Interviewer: What is the target?

Designer: A cell division protein from Bacteroidota, possibly one domain of it. No experiment backs what follows: structures and outcomes alike are computed, each effect being called from a structure prediction model's own score for the interface.

Interviewer: Here are the sequences.
Target: MPKIVLHTKVNAPLEVVFDLARSIDLHQDSLQHTKEKAIAGRTTGLVEEGETVTWEAVHFGIKQQLTSLITDVRPHQFFADELVSGAFKHFRHEHHFSSQEDGSTLMKDIFDYDSPLGWLGHLADFLFLEKYMTRLLEQRNHFLKQTAEDGSWKELPGM
Starting binder: QFDLSADEFAFIKFVIKAAKYILDDEDMNADLSEEEKELIRKLMKFLIRLYRRYMRRRRRRRRRRQ

The two are predicted to dock like this:
């Protein structure tokens, strides 16, 4: 069962980074190459506890849908989303936030997922799927960092 | 080997396409060893054979029902 852990230092206040991580609009903008779009549930603004989002995206030329549920929110500290339906067997994505001594924010992502098809899924994960998922998360986090640091976050809905 | 769910079949198609894309894209495969690339090729070939076997069984079942 793959577990992806990322640490991203963002030179912006905790509140800004926390809200950006919950932004539907930021997520869509960060992964434009997959044509990712929120098509049901909350489709714009900032996600809140108990809400679902249905994402439609294109991966390797295949359109896929994924619905997640926001299960926990602790303001400026933590939130998590979990699989409702989609191509995974299951997943949970934890978002952790803390202030650094220099006024920046450390964002930690823990993404646990499982692929279907037993050993075939595990082989695909080992060879390339885990790396692909890591790259997507890194791209999203890089975009979040840029958006927080250059001030463009002020133009996003709900900010 | 046996009947696949719709989700499992969709995952097989996804993995086949992902493997082709990664093997064809020099930027995506730059960090892969030749050994890792060969394992991806083997996985892809296996899944293509499984996909074709499944599709042949589907066609025979449709013809028998008619």
Where on the target is the site?

Designer: It combines a strand stretch around His59 to Gln64, a loop at Gly86 to Phe88, another at Ser115 to Leu117, and helical residues from Leu120 to Arg135, with Phe128 in a loop between. Much of it is greasy, with Lys131 and Arg135 adding positive charge. The binder is a 66-residue minibinder. Helix 1 and helix 2 are the parts to follow. The model finds no dependable placement for the starting design.

Interviewer: The first round is Asp7Gly, in binder helix 1. What happens?

Designer: A predicted gain, so Gly7 is carried forward. Asp7 has no reliable contacts to compare, while Gly7 just grazes target Gly86 and Ala87. Losing a charge beside these small, nonpolar residues may help, but the contact is slight.

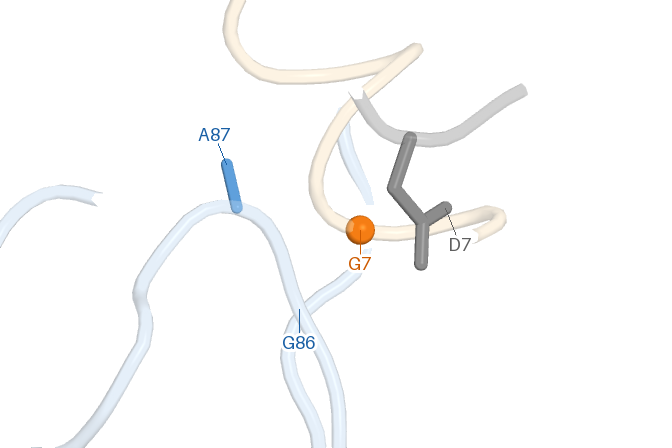
Asp7Gly near target Gly86 and Ala87, with the old side chain in gray, the new one in orange and target residues in blue. Throughout, dashed lines are the polar contacts of just the one model drawn; the discussion ignores those that don't recur across predictions.

Interviewer: Next, Ala18Glu, further along helix 1?

Designer: It is far inferior by the score, and the best design so far stays put. Ala18 rests against target Phe60 and Phe128; with Glu18 the model no longer settles on a placement. A likely reason is that a negative charge sits poorly between two aromatic rings.

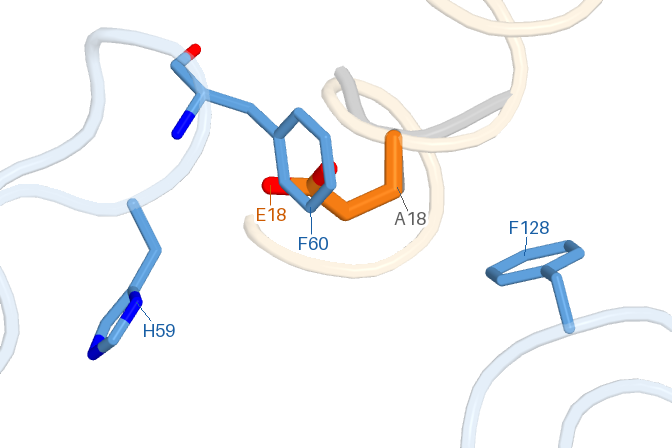
Ala18Glu, laid onto the earlier design's pose, near target His59, Phe60 and Phe128.

Interviewer: And its neighbor, Ala19Lys?

Designer: A predicted loss, so Ala19 stays. It has only a light touch on target Phe128, and the lysine variant has no trustworthy pose. A long, charged side chain may be unwelcome near that ring, though so small a contact explains little.

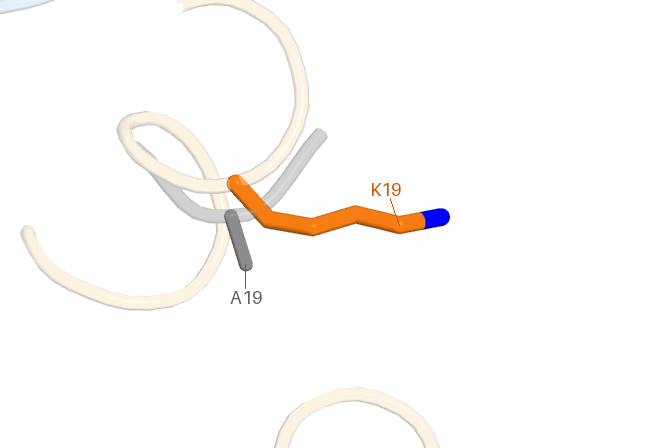
Ala19Lys, with no target residue close enough to be drawn.

Interviewer: The next round turns to Phe11Val, also in helix 1.

Designer: That is inferior by the score and is dropped. Phe11 lies against target Ser115, Pro116, Leu117, Gly121 and Leu129. With Val11 the placement becomes unreliable, perhaps because the smaller side chain fills less of this largely nonpolar pocket.

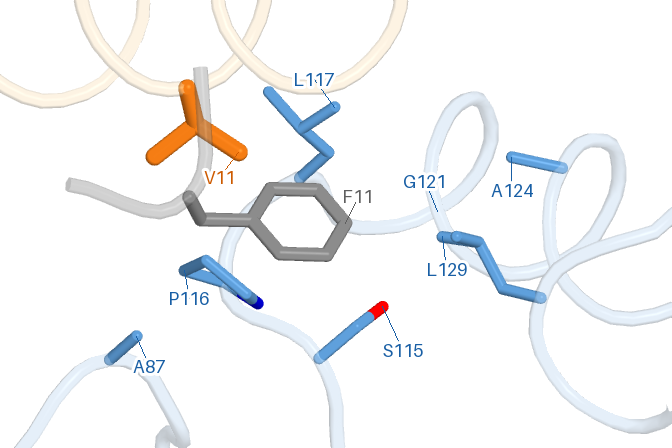
Phe11Val near target residues including Pro116, Leu117, Gly121 and Leu129.

Interviewer: What about a pair in helix 1, Phe14Met/Ala18Glu?

Designer: A large predicted loss; neither substitution is kept. Phe14 covers target His59, Phe60, Gln64, Leu129 and Tyr132, while Ala18 meets Phe60 and Phe128. The double variant has no dependable pose. Ala18Glu alone does similar damage, so the charge may suffice, and the part played by Met14 stays unknown.

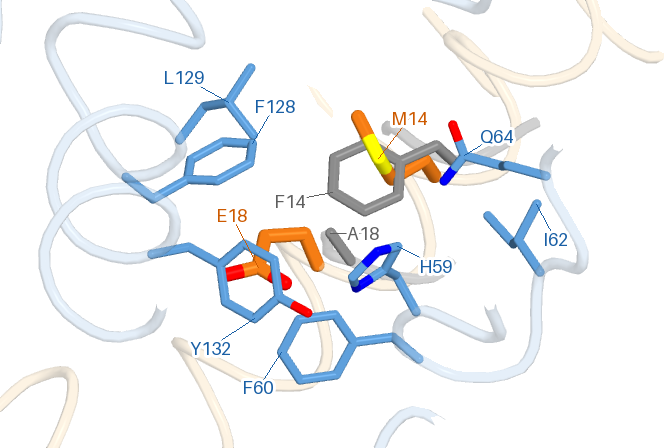
Phe14Met/Ala18Glu near target residues including Phe60, Phe128, Leu129 and Tyr132.

Interviewer: Ala10Thr, then?

Designer: It scores worse, and Ala10 remains. The backbone of residue 10 hydrogen-bonds target Gln64, but no confident placement survives with Thr10. Since that bond doesn't use the side chain, the contacts don't directly explain the loss; the added bulk is one possibility.

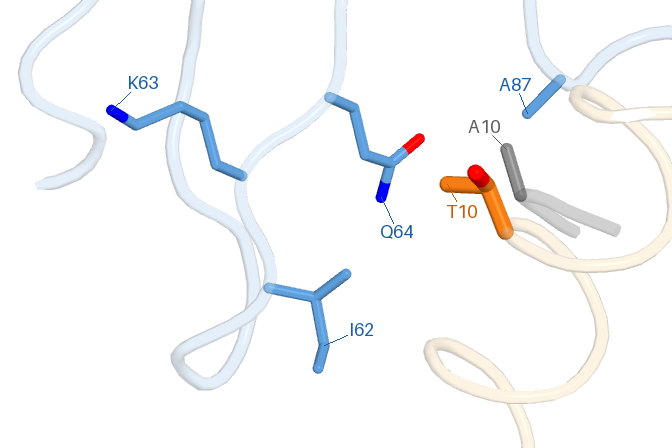
Ala10Thr near target Ile62, Lys63, Gln64 and Ala87.

Interviewer: Now helix 2, with Leu39Phe.

Designer: Far inferior by the score, so the best design so far is unchanged. Leu39 sits against target Leu127, a match of two nonpolar side chains. Phe39 is nonpolar too, yet the pose is lost. Its larger ring may not fit the space leucine uses.

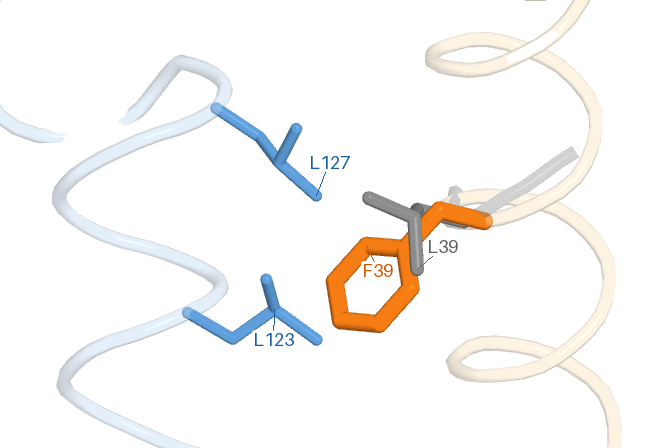
Leu39Phe, laid onto the earlier design's pose, near target Leu123 and Leu127.

Interviewer: Back to position 11, this time with Phe11Leu.

Designer: Another predicted loss, and Phe11 stays. Leucine is bigger than valine, but the model still can't place the binder reliably against the Ser115 to Leu117 loop, Gly121 and Leu129. The aromatic ring itself may matter here.

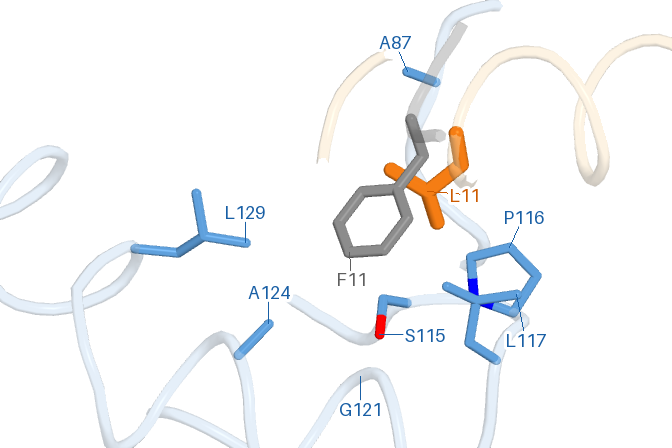
Phe11Leu near target residues including Pro116, Leu117, Gly121 and Leu129.

Interviewer: How does the pair Ala10Met/Phe11Met do?

Designer: It is inferior by the score and goes no further. Residue 10's backbone bond to target Gln64 and Phe11's broad contact with the 115 to 117 loop, Gly121 and Leu129 both lose their confident pose. Met10 adds bulk and Met11 removes a ring; either could contribute, and this round can't separate them.

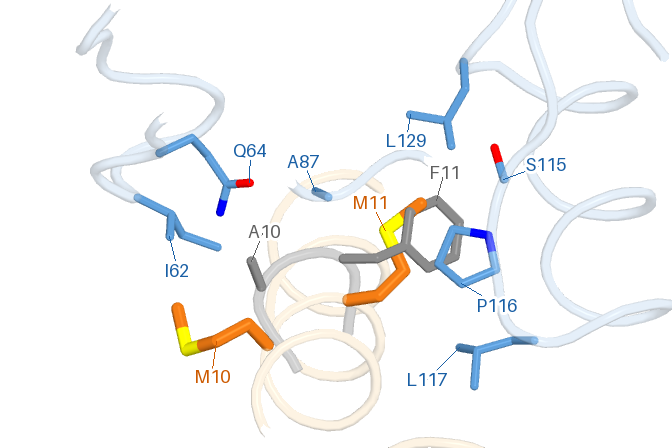
Ala10Met/Phe11Met near target residues including Gln64, Pro116, Leu117 and Leu129.

Interviewer: One substitution on each helix next: Phe14His/Ile40Lys.

Designer: A large predicted loss, with nothing carried forward. Phe14 covers His59, Phe60, Gln64, Leu129 and Tyr132 of the target; Ile40, in helix 2, meets Leu127 and Phe128. The variant has no settled pose. Both replacements are more polar, which probably suits these greasy neighbors less, but the blame can't be divided.

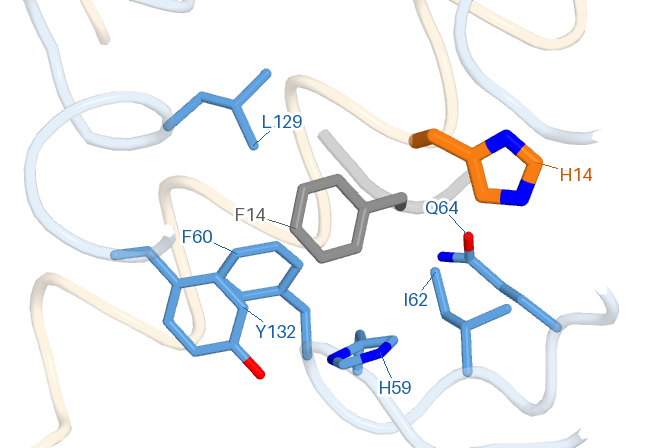
Phe14His, from the Phe14His/Ile40Lys pair, near target residues including Phe60, Leu129 and Tyr132.

Interviewer: And Lys17Val, in helix 1?

Designer: This one is far superior by the score and becomes the best design so far. Lys17 touches target Ile62; Val17 reaches His59, Phe60, Ile62 and Gln64. A nonpolar side chain plausibly suits Ile62 and Phe60 better than a charged one. Nearby contacts shift as well: Ala10 now meets Gly86 and Ala87, and Phe11 meets Phe88, while Phe14 gives up His59 and Phe60, and Ala18 gives up Phe60.

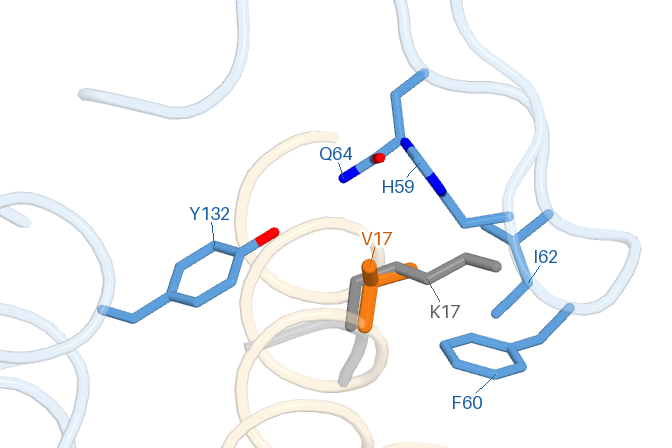
Lys17Val, with the old binder laid onto the new pose, near target His59, Phe60, Ile62, Gln64 and Tyr132.

Interviewer: With Val17 in place, what does Glu8Leu/Ala10Leu do?

Designer: It brings a large predicted loss, so both old residues stay. Residue 8 still meets target Leu117, and residue 10 still meets Gly86 and Ala87. The losses are elsewhere: Phe11 from Phe88, Ile12 from Leu117, and Tyr51 from Ile62. Extra bulk at position 10 may disturb the fit, but the pair leaves each share open.

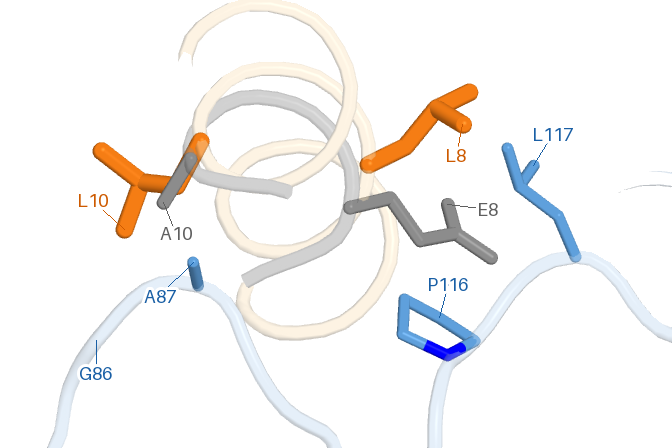
Glu8Leu/Ala10Leu near target Gly86, Ala87, Pro116 and Leu117.

Interviewer: Glu8Phe/Ile12Leu is the next pair.

Designer: Far inferior by the score, and not kept. Phe8 holds on to target Leu117, but Leu12 has no steady contact where Ile12 had met that same leucine. Ala10 also loses Gly86, and Ile16 and Tyr51 lose Ile62; Leu43 gaining Leu123 doesn't make up for it. The larger residue 8 may disturb its surroundings, though Leu12 could be equally responsible.

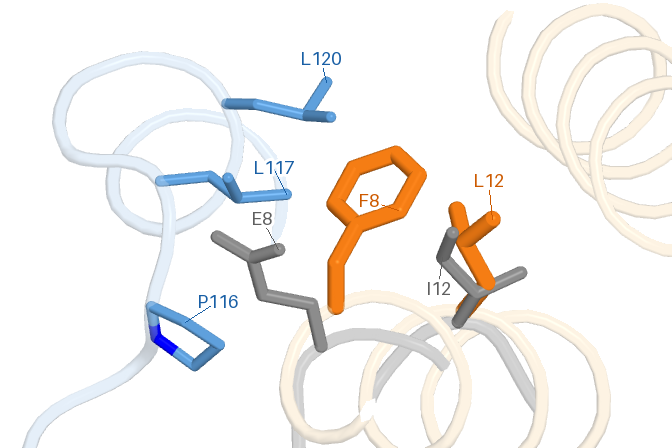
Glu8Phe/Ile12Leu near target Pro116, Leu117 and Leu120.

Interviewer: Now Val15Ala in helix 1 with Ile40Thr in helix 2.

Designer: Together they give a predicted gain, and both are carried forward. Their own contacts shrink: residue 15 keeps target Phe128 but loses Ala124, and residue 40 keeps Phe128 but loses Leu127. Around them, Leu32 gains Lys131, Glu36 gains Leu127 and Leu43 gains Leu123, although Met28's backbone gives up its hydrogen bond to Lys131. Smaller side chains may ease the fit, but neither substitution can claim the credit.

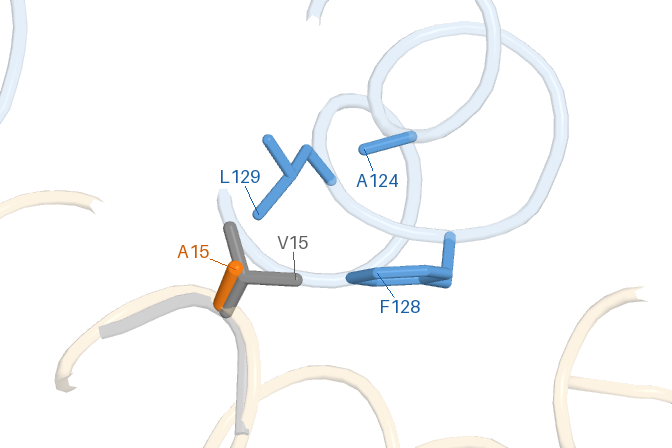
Val15Ala, from the Val15Ala/Ile40Thr pair, near target Ala124, Phe128 and Leu129.

Interviewer: On that design, what about Ala18Glu/Ile22Leu in helix 1?

Designer: A large predicted loss, so the best design so far stands. Glu18 keeps Phe128 and Tyr132, adds Leu129, and hydrogen-bonds Tyr132. Leu22 keeps Phe128 but loses the Lys131 and Tyr132 contacts that Ile22 has. Met28 gains Tyr132. The poorer result may reflect a charge among mostly nonpolar neighbors, but this pair doesn't isolate it.

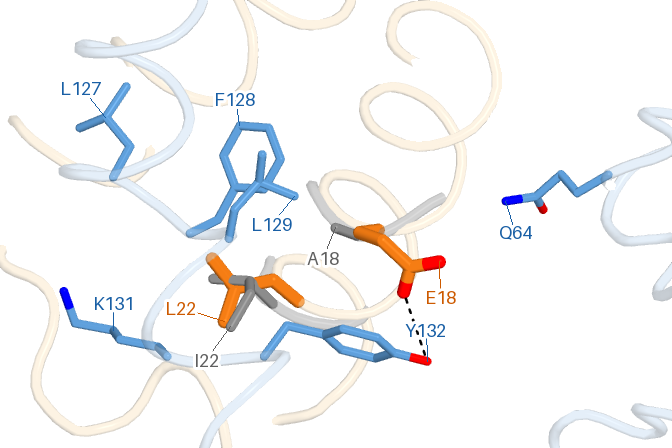
Ala18Glu/Ile22Leu near target residues including Phe128, Leu129, Lys131 and Tyr132.

Interviewer: Phe14Met, this time by itself?

Designer: Essentially no change by the score, so Phe14 is retained. Met14 still meets target Ala87, Phe88 and Leu129, but not Tyr132 or Met133. Methionine is also sizeable and nonpolar, which may be why it is tolerated.

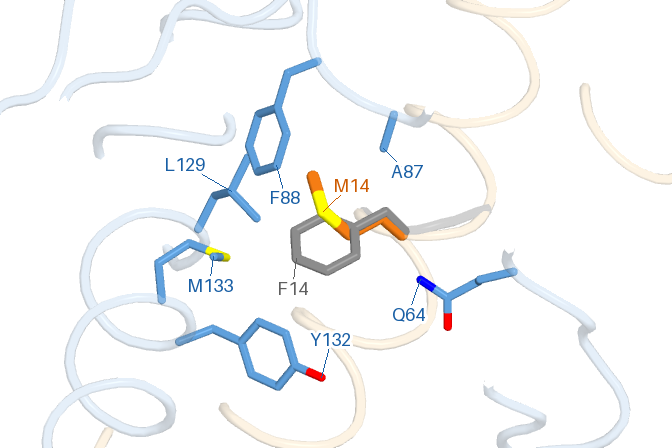
Phe14Met near target residues including Ala87, Phe88, Leu129, Tyr132 and Met133.

Interviewer: And Ala18Glu by itself, on this same design?

Designer: Far inferior by the score; Ala18 stays. Glu18 again adds Leu129 and a hydrogen bond to Tyr132, and Met28 gains Tyr132, while Ile22 loses Lys131 and Leu43 loses Phe128. The new bond evidently doesn't rescue the score. The cost of placing a charge beside Phe128 and Leu129 may outweigh it.

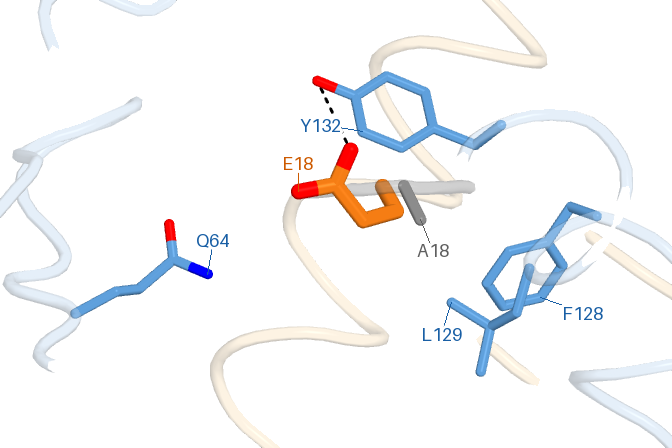
Ala18Glu near target Gln64, Phe128, Leu129 and Tyr132.

Interviewer: So which design ends up best?

Designer: The one carrying Asp7Gly, Lys17Val, Val15Ala and Ile40Thr. It is far superior to the start by the score, and its predicted interface is confident.
Final binder: QFDLSAGEFAFIKFAIVAAKYILDDEDMNADLSEEEKELTRKLMKFLIRLYRRYMRRRRRRRRRRQ

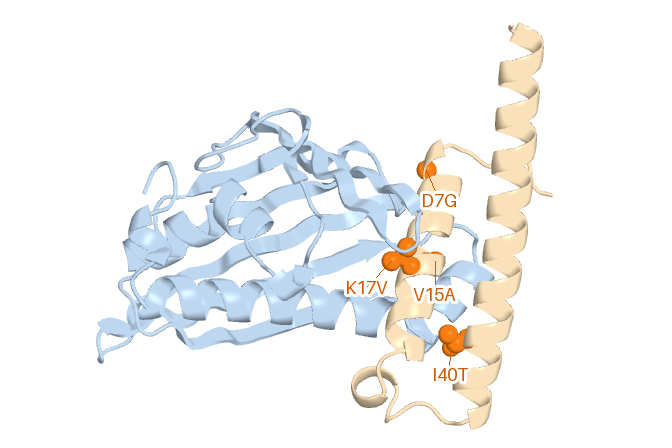
The whole final complex, with the target in pale blue, the binder in pale orange and the side chains that differ from the start as orange spheres.

Interviewer: What does this target want from a binder?

Designer: The predictions favor a mostly nonpolar helix 1. Position 11 wants phenylalanine against the 115 to 117 loop, Gly121 and Leu129: valine and leucine each score worse, as does methionine when paired with Ala10Met. Position 14 wants a large nonpolar side chain, with phenylalanine and methionine about equal. Position 17 favors valine over lysine beside Phe60 and Ile62.

Small residues suit other places. Alanine is preferred at 10, where threonine loses alone and larger residues lose in pairs, and at 18, where glutamate fails every time. Lysine at 19 is also unfavorable. On helix 2, Leu39 is preferred to phenylalanine against Leu127. Ala15 and Thr40 help as a pair, their separate effects unknown, and replacing Glu8 has been tried only in losing pairs.

Polar contacts have a place at the edges. In the final model Asp31 forms a salt bridge with target Lys131, Tyr21 hydrogen-bonds His59, and Lys13's side chain hydrogen-bonds the backbone of Lys63. None of these three is varied, so their worth is untested. The main things to avoid are charge near Phe128 and extra bulk beside Gly86 and Ala87. Whether the design really binds remains unknown.